# Nanobody design against a Magnetovibrionaceae HMA domain-containing protein

The target is an HMA domain-containing protein from Magnetovibrionaceae.

Target sequence, possibly one domain of the protein: MISDILVLFSAPQSELDMSRAISRLMEIDTSVLAHRKEGSERLLLVKFSPQTVSPNAILQALRGVGFTVSIAGG

Starting nanobody, numbered sequentially along the chain: QVQLQESGGGLVQPGGSLRLSCAASGFTSSIDAYRWYRQAPGEEREFVAFIYSIAGLINYADSVKGRFTISRDNGKNTLYLQMNSLKPEDTAVYFCVAHADFSDPSWGQGTQVTVSS

Predicted structure:
Amino acid sequence: MISDILVLFSAPQSELDMSRAISRLMEIDTSVLAHRKEGSERLLLVKFSPQTVSPNAILQALRGVGFTVSIAGG
Amino acid sequence: QVQLQESGGGLVQPGGSLRLSCAASGFTSSIDAYRWYRQAPGEEREFVAFIYSIAGLINYADSVKGRFTISRDNGKNTLYLQMNSLKPEDTAVYFCVAHADFSDPSWGQGTQVTVSS
Repeated sequence: MISDILVLFSAPQSELDMSRAISRLMEIDTSVLAHRKEGSERLLLVKFSPQTVSPNAILQALRGVGFTVSIAGG
Repeated sequence: QVQLQESGGGLVQPGGSLRLSCAASGFTSSIDAYRWYRQAPGEEREFVAFIYSIAGLINYADSVKGRFTISRDNGKNTLYLQMNSLKPEDTAVYFCVAHADFSDPSWGQGTQVTVSS
């Protein structure tokens, strides 16, 4: 089963910083795929298996490398 | 469902090189990402590298950066891991992992790499 969340960055992220964020997320769990929502500088669509990783773990992974993030729409 | 078959493992001396291959088969419209993982006896699986075409990203675990290179052959649905400057610490079973059609990832059976001192 695959779920998704939208991750909102507090400020616009450069292409390089967004790439760092995506790379970090894809390392924390094999089920994770992430990409910018429609090219956004602030929104990341994250797909994951809730059986192996949680939305909080996703947020904490990004916070651990210096991003200020929350879940959008919720 | 994607089926994955690793090959290219073997015994090599420290400082040597190996190239692992992972052939993907089965019907799929796309493979979104490939990953390599490894597992030494008695240890948990360890991330090695990924390639994620949609985001235009390749990355590596710190322990292999500069020594390993992940690549793919889009025409043959084949994933590679070029391993240079091998160390005894790289001894493990190496697994190819593919994420296709936004489903749970598929795992290969693994190929043994042994770096003997």

All structures here are computed rather than measured, so every effect on binding is a prediction.

## Round 1: serine 53 to isoleucine, histidine 99 to glutamine, phenylalanine 102 to tryptophan

The starting nanobody, the first reference, receives three edits. Its Ser53, in CDR2, has no stable contact with the target. In CDR3, His99 lies against target Ser31 and Leu33, and Phe102 against target Leu33 and Lys47.

The variant comes out ahead in the prediction and becomes the reference, with all three edits. Ile53 makes no stable contact either. Gln99 keeps the histidine's partners and adds a hydrogen bond to the backbone of target Ser31. Trp102 leaves Leu33 and spans target Ile2, Asp4 and Lys47. Elsewhere, binder Asp101 gains a salt bridge to Lys47, while binder Tyr52 and Ile54 lose contact with target His35. The new CDR3 contacts plausibly outweigh that loss, but this round alone cannot credit any single edit.

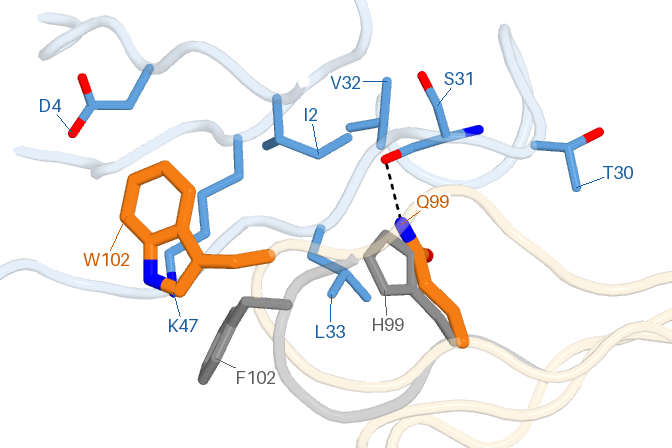
Histidine 99 to glutamine and phenylalanine 102 to tryptophan near target Ile2, Asp4, Ser31, Leu33 and Lys47, with old side chains gray, new ones orange and target residues blue. Only one of the repeated predictions is pictured each time, with dashes for its possible hydrogen bonds; only those that persist from model to model count as bonds in the text.

## Round 2: aspartate 104 to leucine

Asp104, in the binder's CDR3, only grazes target Met1, Ile2 and Ser49.

Predicted binding is stronger with leucine, and the edit joins the reference. Leu104 settles against Ile2. A nonpolar side chain probably suits this hydrophobic neighbor better than a carboxylate, which is costly to shield from water without a partner.

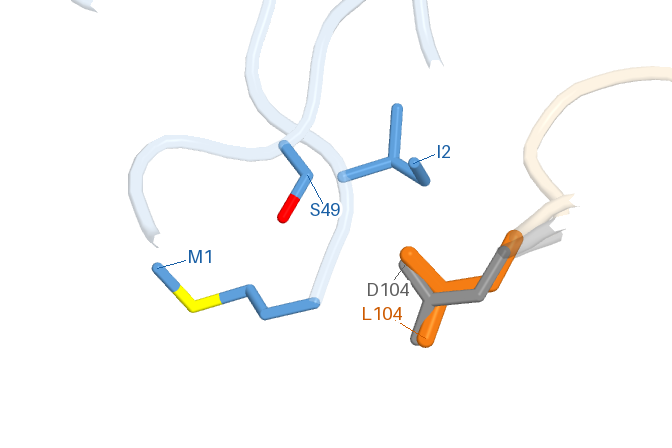
Aspartate 104 to leucine, beside target Met1, Ile2 and Ser49.

## Round 3: phenylalanine 50 to tyrosine

The binder's Phe50, in CDR2, rests on a target helix at Ser23, Met26 and Glu27. The edit adds one hydroxyl to its ring.

The calculation strongly disfavors this, and Phe50 stays. Tyr50 still lies on Ser23 and Met26 and forms a hydrogen bond to Ser23, but it loses Glu27. Binder Tyr52 also regains target His35. These contacts do not explain so large a drop, although the hydroxyl may be awkward to accommodate against the helix.

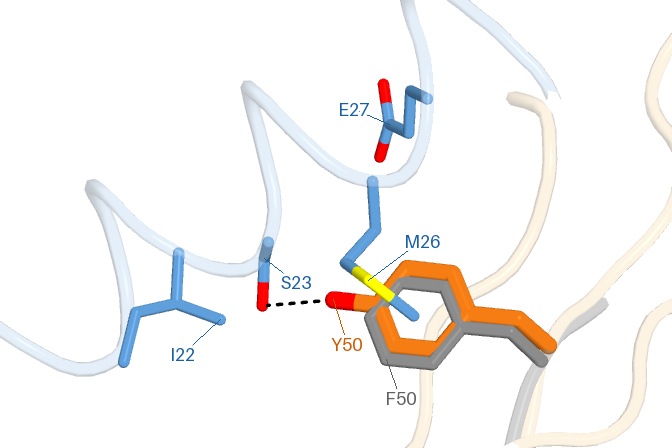
Phenylalanine 50 to tyrosine, with target Ile22, Ser23, Met26 and Glu27.

## Round 4: aspartate 32 to glutamate

In CDR1, binder Asp32 makes only marginal contact with target Leu33.

The prediction is essentially unchanged, so the reference keeps aspartate. Glu32 brushes Leu33 just as lightly. Lengthening the side chain while keeping its charge apparently offers this hydrophobic neighbor nothing new.

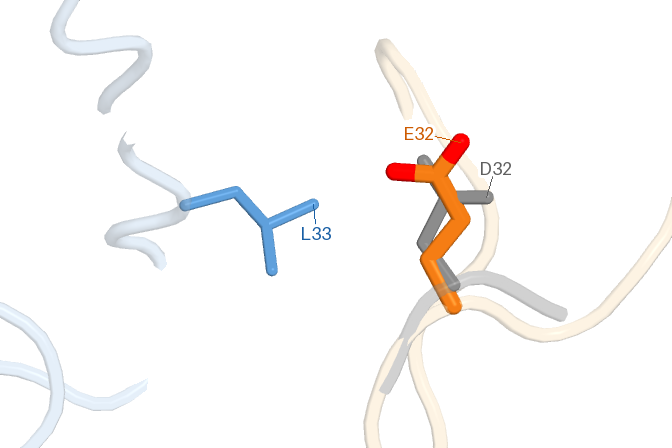
Aspartate 32 to glutamate, next to target Leu33.

## Round 5: tryptophan 102 to phenylalanine

The binder's Trp102 covers target Ile2, Asp4 and Lys47. This edit restores the starting residue at that position alone.

The variant ranks far lower and is set aside. Phe102 reaches Ile2 and Lys47 but not Asp4. The larger indole ring probably covers this patch more completely, which supports tryptophan as a contributor to the gain in round 1.

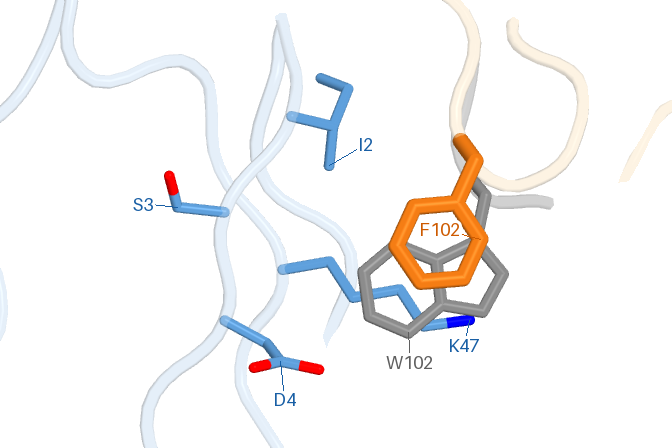
Tryptophan 102 to phenylalanine, with target Ile2, Ser3, Asp4 and Lys47.

## Round 6: proline 105 to glutamine

Pro105, in the binder's CDR3, sits against Thr30 and Ser31 in a target loop.

Glutamine is computed to be highly unfavorable, and proline remains. Gln105 touches Thr30 and forms a hydrogen bond with it, but leaves Ser31. Other contacts go too: the hydrogen bond from binder framework Tyr37 to Thr30, the salt bridge from binder Asp101 to target Lys47, and the contact of binder Trp102 with target Asp4. Proline restricts the backbone, so these scattered losses suggest that it holds CDR3 in a useful shape.

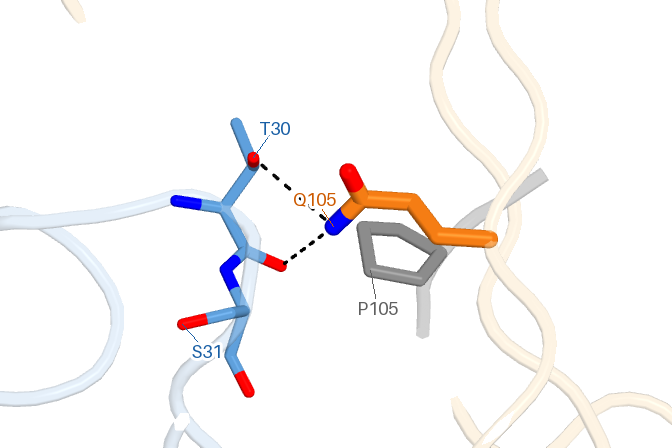
Proline 105 to glutamine, beside target Thr30 and Ser31.

## Round 7: glutamine 99 to histidine

Binder Gln99 lies against target Ser31 and Leu33 and forms a hydrogen bond to the Ser31 backbone. The edit returns it to the starting residue.

With histidine, predicted binding is much weaker, so Gln99 is retained. His99 touches the same residues but lacks the hydrogen bond. The flexible amide of glutamine can presumably reach the backbone in a way the rigid ring cannot, making it another likely contributor in round 1.

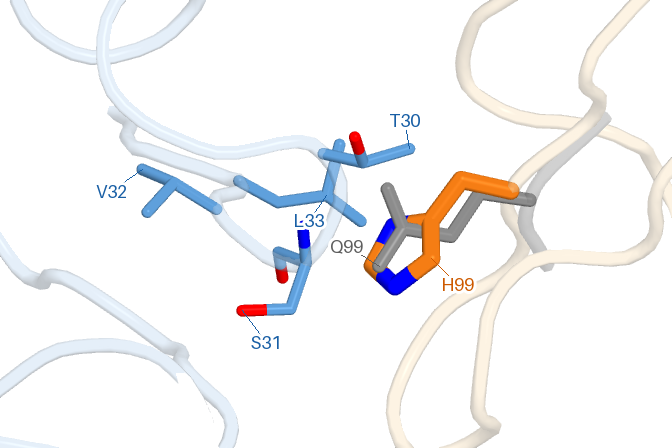
Glutamine 99 to histidine, with target Thr30, Ser31, Val32 and Leu33.

## Round 8: proline 105 to arginine

Here the binder proline resting on target Thr30 and Ser31 gives way to a long, positively charged residue.

This variant comes out far behind in the prediction and is dropped. Arg105 keeps both partners and adds a hydrogen bond to Thr30, and binder Asp32 moves closer to target Leu33. Yet binder Tyr37, Asp101 and Trp102 lose the same contacts as in round 6. Two different replacements causing the same disruption point to the missing proline as the likely cause.

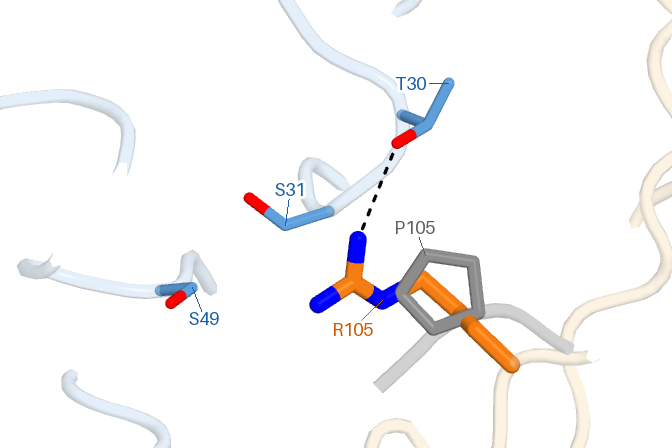
Proline 105 to arginine, near target Thr30, Ser31 and Ser49.

## Round 9: asparagine 59 to aspartate

Asn59, in the binder's CDR2, touches target Ser23 and forms a hydrogen bond with target Glu27.

The variant ranks about level with the reference, which keeps asparagine. Asp59 still touches Ser23, but the hydrogen bond is replaced by a close approach of two negative charges. The contacts do not explain why this costs so little, though water may screen the charges.

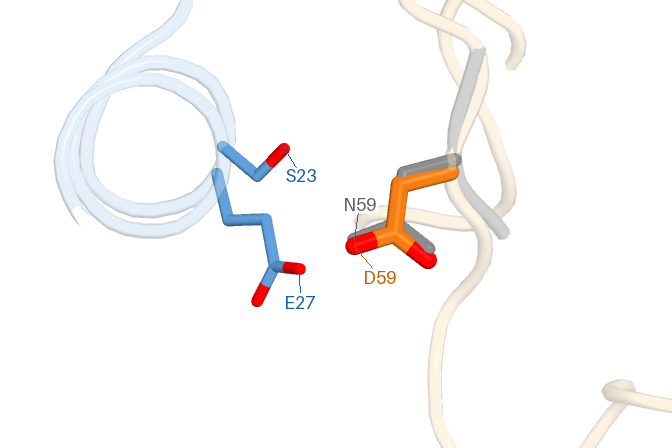
Asparagine 59 to aspartate, with target Ser23 and Glu27.

## Round 10: tryptophan 102 to phenylalanine, serine 103 to phenylalanine, leucine 104 to asparagine

Three consecutive CDR3 residues change. Binder Trp102 covers target Ile2, Asp4 and Lys47, Ser103 skims Ile2, and Leu104 presses against it.

The combination is heavily disfavored by the calculation, and none of it is kept. Phe102 and Phe103 only graze Ile2, while Asn104 lies loosely near target Met1, Ile2 and Ser49. Binder Asp32 gains contact with target Leu33, but binder Tyr37 loses its hydrogen bond to target Thr30. Losing the close fit around Ile2 is a likely cause. Phe102 alone was already costly in round 5, so the share of the other edits is unknown.

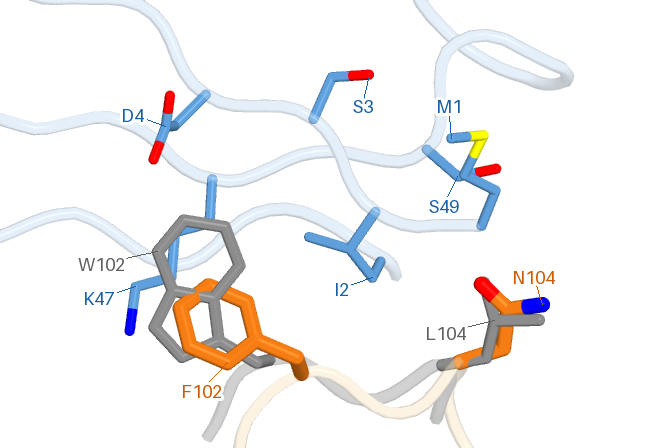
Tryptophan 102 to phenylalanine and leucine 104 to asparagine, near target Met1, Ile2, Asp4, Lys47 and Ser49.

## Round 11: aspartate 32 to glutamine, phenylalanine 50 to threonine, serine 103 to asparagine

Each CDR receives one edit. Binder Asp32 and Ser103 lightly touch target Leu33 and Ile2, respectively, while Phe50 lies on target Ser23, Met26 and Glu27.

Predicted binding is far weaker, and the reference stands. Gln32 gains a firmer contact with Leu33, but Thr50 hardly reaches Met26. Asn103 stays at the fringe of Ile2, and binder Leu104 loses its hold on that residue. Removing the aromatic ring from the helix is a plausible cause, although the edits cannot be separated here.

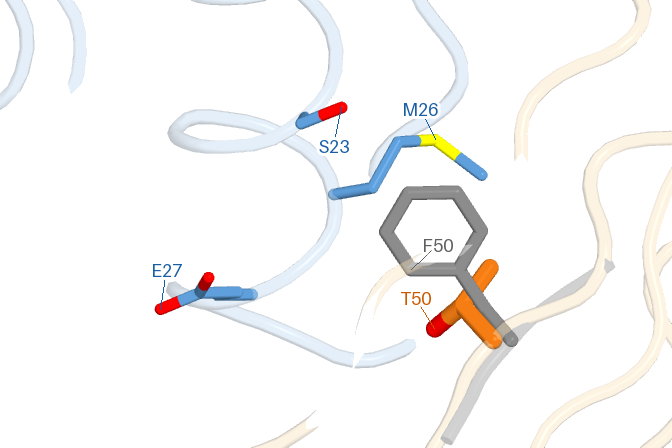
Phenylalanine 50 to threonine, with target Ser23, Met26 and Glu27.

## Round 12: tyrosine 52 to leucine

The binder's Tyr52, in CDR2, sits between a target helix and strand. It touches Ile22, Met26, Leu33 and Ala34 and forms a hydrogen bond to the Ala34 backbone.

The calculation shows no clear preference, and tyrosine stays. Leu52 makes only faint contact with those residues and cannot form the side-chain hydrogen bond. Binder Asp32 gains contact with Leu33, while binder Asn59 loses its hydrogen bond to target Glu27. The contacts would suggest a drop and leave this tolerance unexplained.

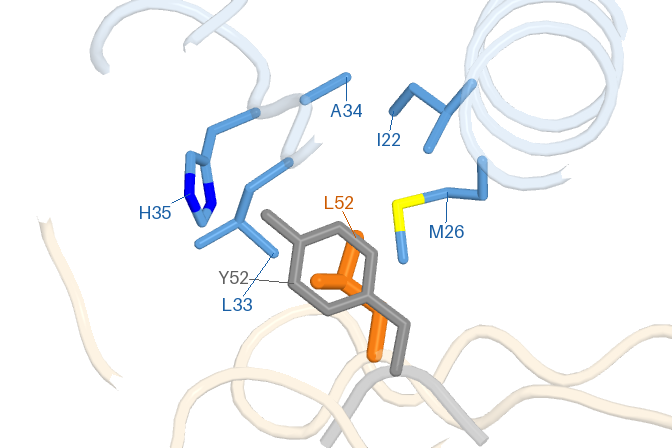
Tyrosine 52 to leucine, among target Ile22, Met26, Leu33, Ala34 and His35.

## Round 13: tryptophan 102 to aspartate

A small acidic residue replaces the binder ring that spans target Ile2, Asp4 and Lys47.

The variant ranks lower, so Trp102 is kept. Asp102 forms a salt bridge with Lys47 but leaves Ile2 and Asp4. Binder Leu104 also loses Ile2, and binder Tyr37 loses its hydrogen bond to target Thr30. The drop is smaller than with phenylalanine, perhaps because the charge pair partly compensates. Both results suggest that the breadth of tryptophan matters.

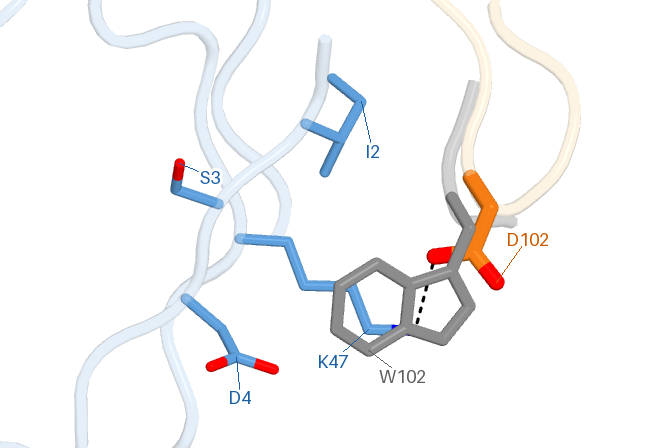
Tryptophan 102 to aspartate, with target Ile2, Ser3, Asp4 and Lys47.

## Round 14: leucine 57 to tyrosine, serine 103 to aspartate, proline 105 to aspartate

Binder Leu57, in CDR2, rests on Ser19 and Ile22 of the target helix. In CDR3, Ser103 brushes target Ile2, and Pro105 lies against target Thr30 and Ser31.

Together the edits are computed to be very unfavorable, and all are discarded. The model cannot place this variant reliably on the target, so its contacts are unknown. Losing Pro105 may be enough, given rounds 6 and 8, but neither of the other edits is tested alone.

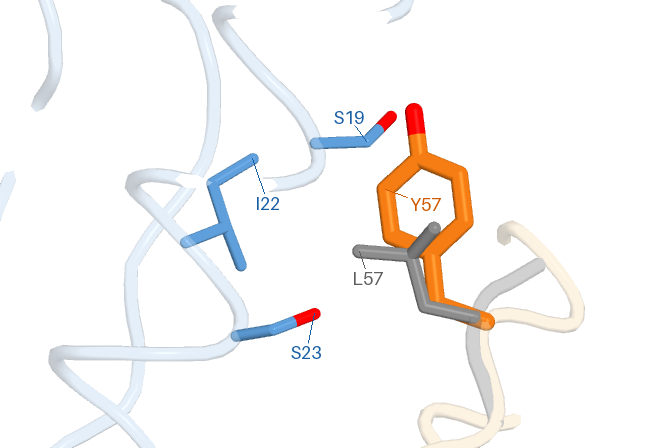
Leucine 57 to tyrosine near target Ser19, Ile22 and Ser23, with the variant overlaid on the reference's pose.

## Round 15: alanine 55 to leucine

Ala55, in the binder's CDR2, has no lasting contact with the target.

Leucine is favored by the calculation and enters the reference. Leu55 reaches Ile22 on the target helix and His35 on the strand. The longer side chain probably buries surface that alanine is too short to cover, and it restores contact with His35, which CDR2 lost in round 1.

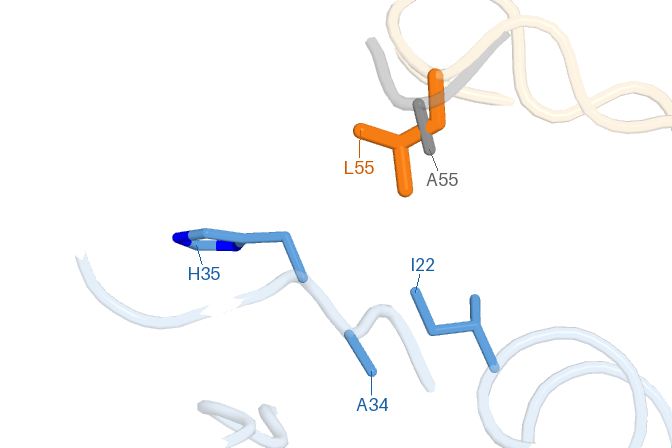
Alanine 55 to leucine, with target Ile22, Ala34 and His35.

## Round 16: leucine 104 to arginine

The binder's Leu104 lies against target Ile2.

Arginine comes out far behind in the prediction, and leucine is retained. Arg104 finds no stable contact with the target. With aspartate also ranking below leucine, this position appears to need a hydrophobic partner for Ile2 rather than a charge of either sign.

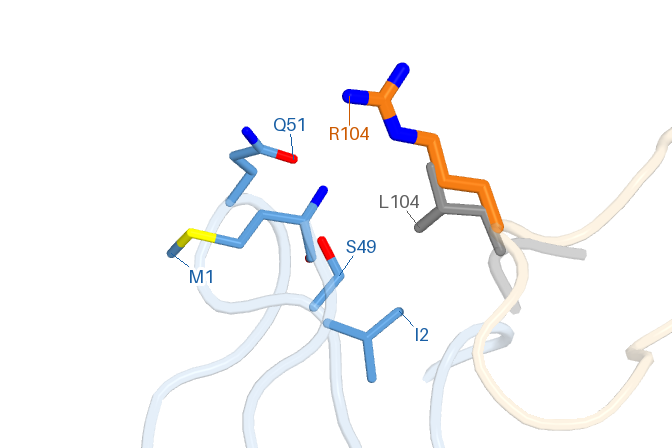
Leucine 104 to arginine, near target Met1, Ile2, Ser49 and Gln51.

## The final design and what the target wants

The best design is the reference from round 15, which carries Ile53, Leu55, Gln99, Trp102 and Leu104. It ranks far higher than the starting nanobody, and its interface is predicted with confidence.

Final sequence: QVQLQESGGGLVQPGGSLRLSCAASGFTSSIDAYRWYRQAPGEEREFVAFIYIILGLINYADSVKGRFTISRDNGKNTLYLQMNSLKPEDTAVYFCVAQADWSLPSWGQGTQVTVSS

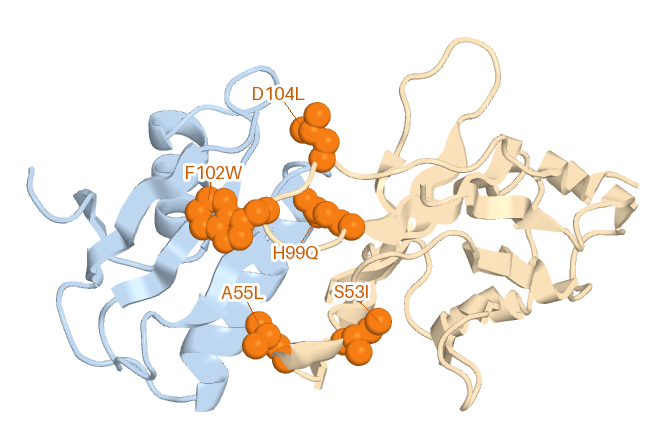
The final complex, with the target pale blue, the binder pale orange and the side chains that differ from the start as orange spheres.

Around target Ile2, Asp4 and Lys47, the predictions favor broad packing from CDR3: tryptophan at binder position 102 and leucine at 104, with Asp101 pairing with Lys47. At the target's Thr30 and Ser31 loop, they favor glutamine at 99 to bond with the backbone and proline at 105, probably to hold the shape of CDR3. Binder Arg35, Tyr37 and Trp107 also meet Thr30, and Arg35 bonds to the backbone of target Met26, Thr30 and Val32, but none of the three is varied.

Along the target helix, the predictions favor phenylalanine at binder position 50, over Ser23 and Met26, and leucine at 55, between Ile22 and His35. Binder Phe47 and Leu57 extend this nonpolar cover, though their individual value is untested, as is that of Ile53. Positions 32, 52 and 59 each tolerate the single edit tried there.

The calculations argue against shrinking Trp102, charging position 104, replacing Pro105, returning to histidine at 99 or adding a hydroxyl to Phe50. A new hydrogen bond or salt bridge is not enough by itself: those formed at binder positions 50, 102 and 105 all accompany lost packing and weaker predicted binding.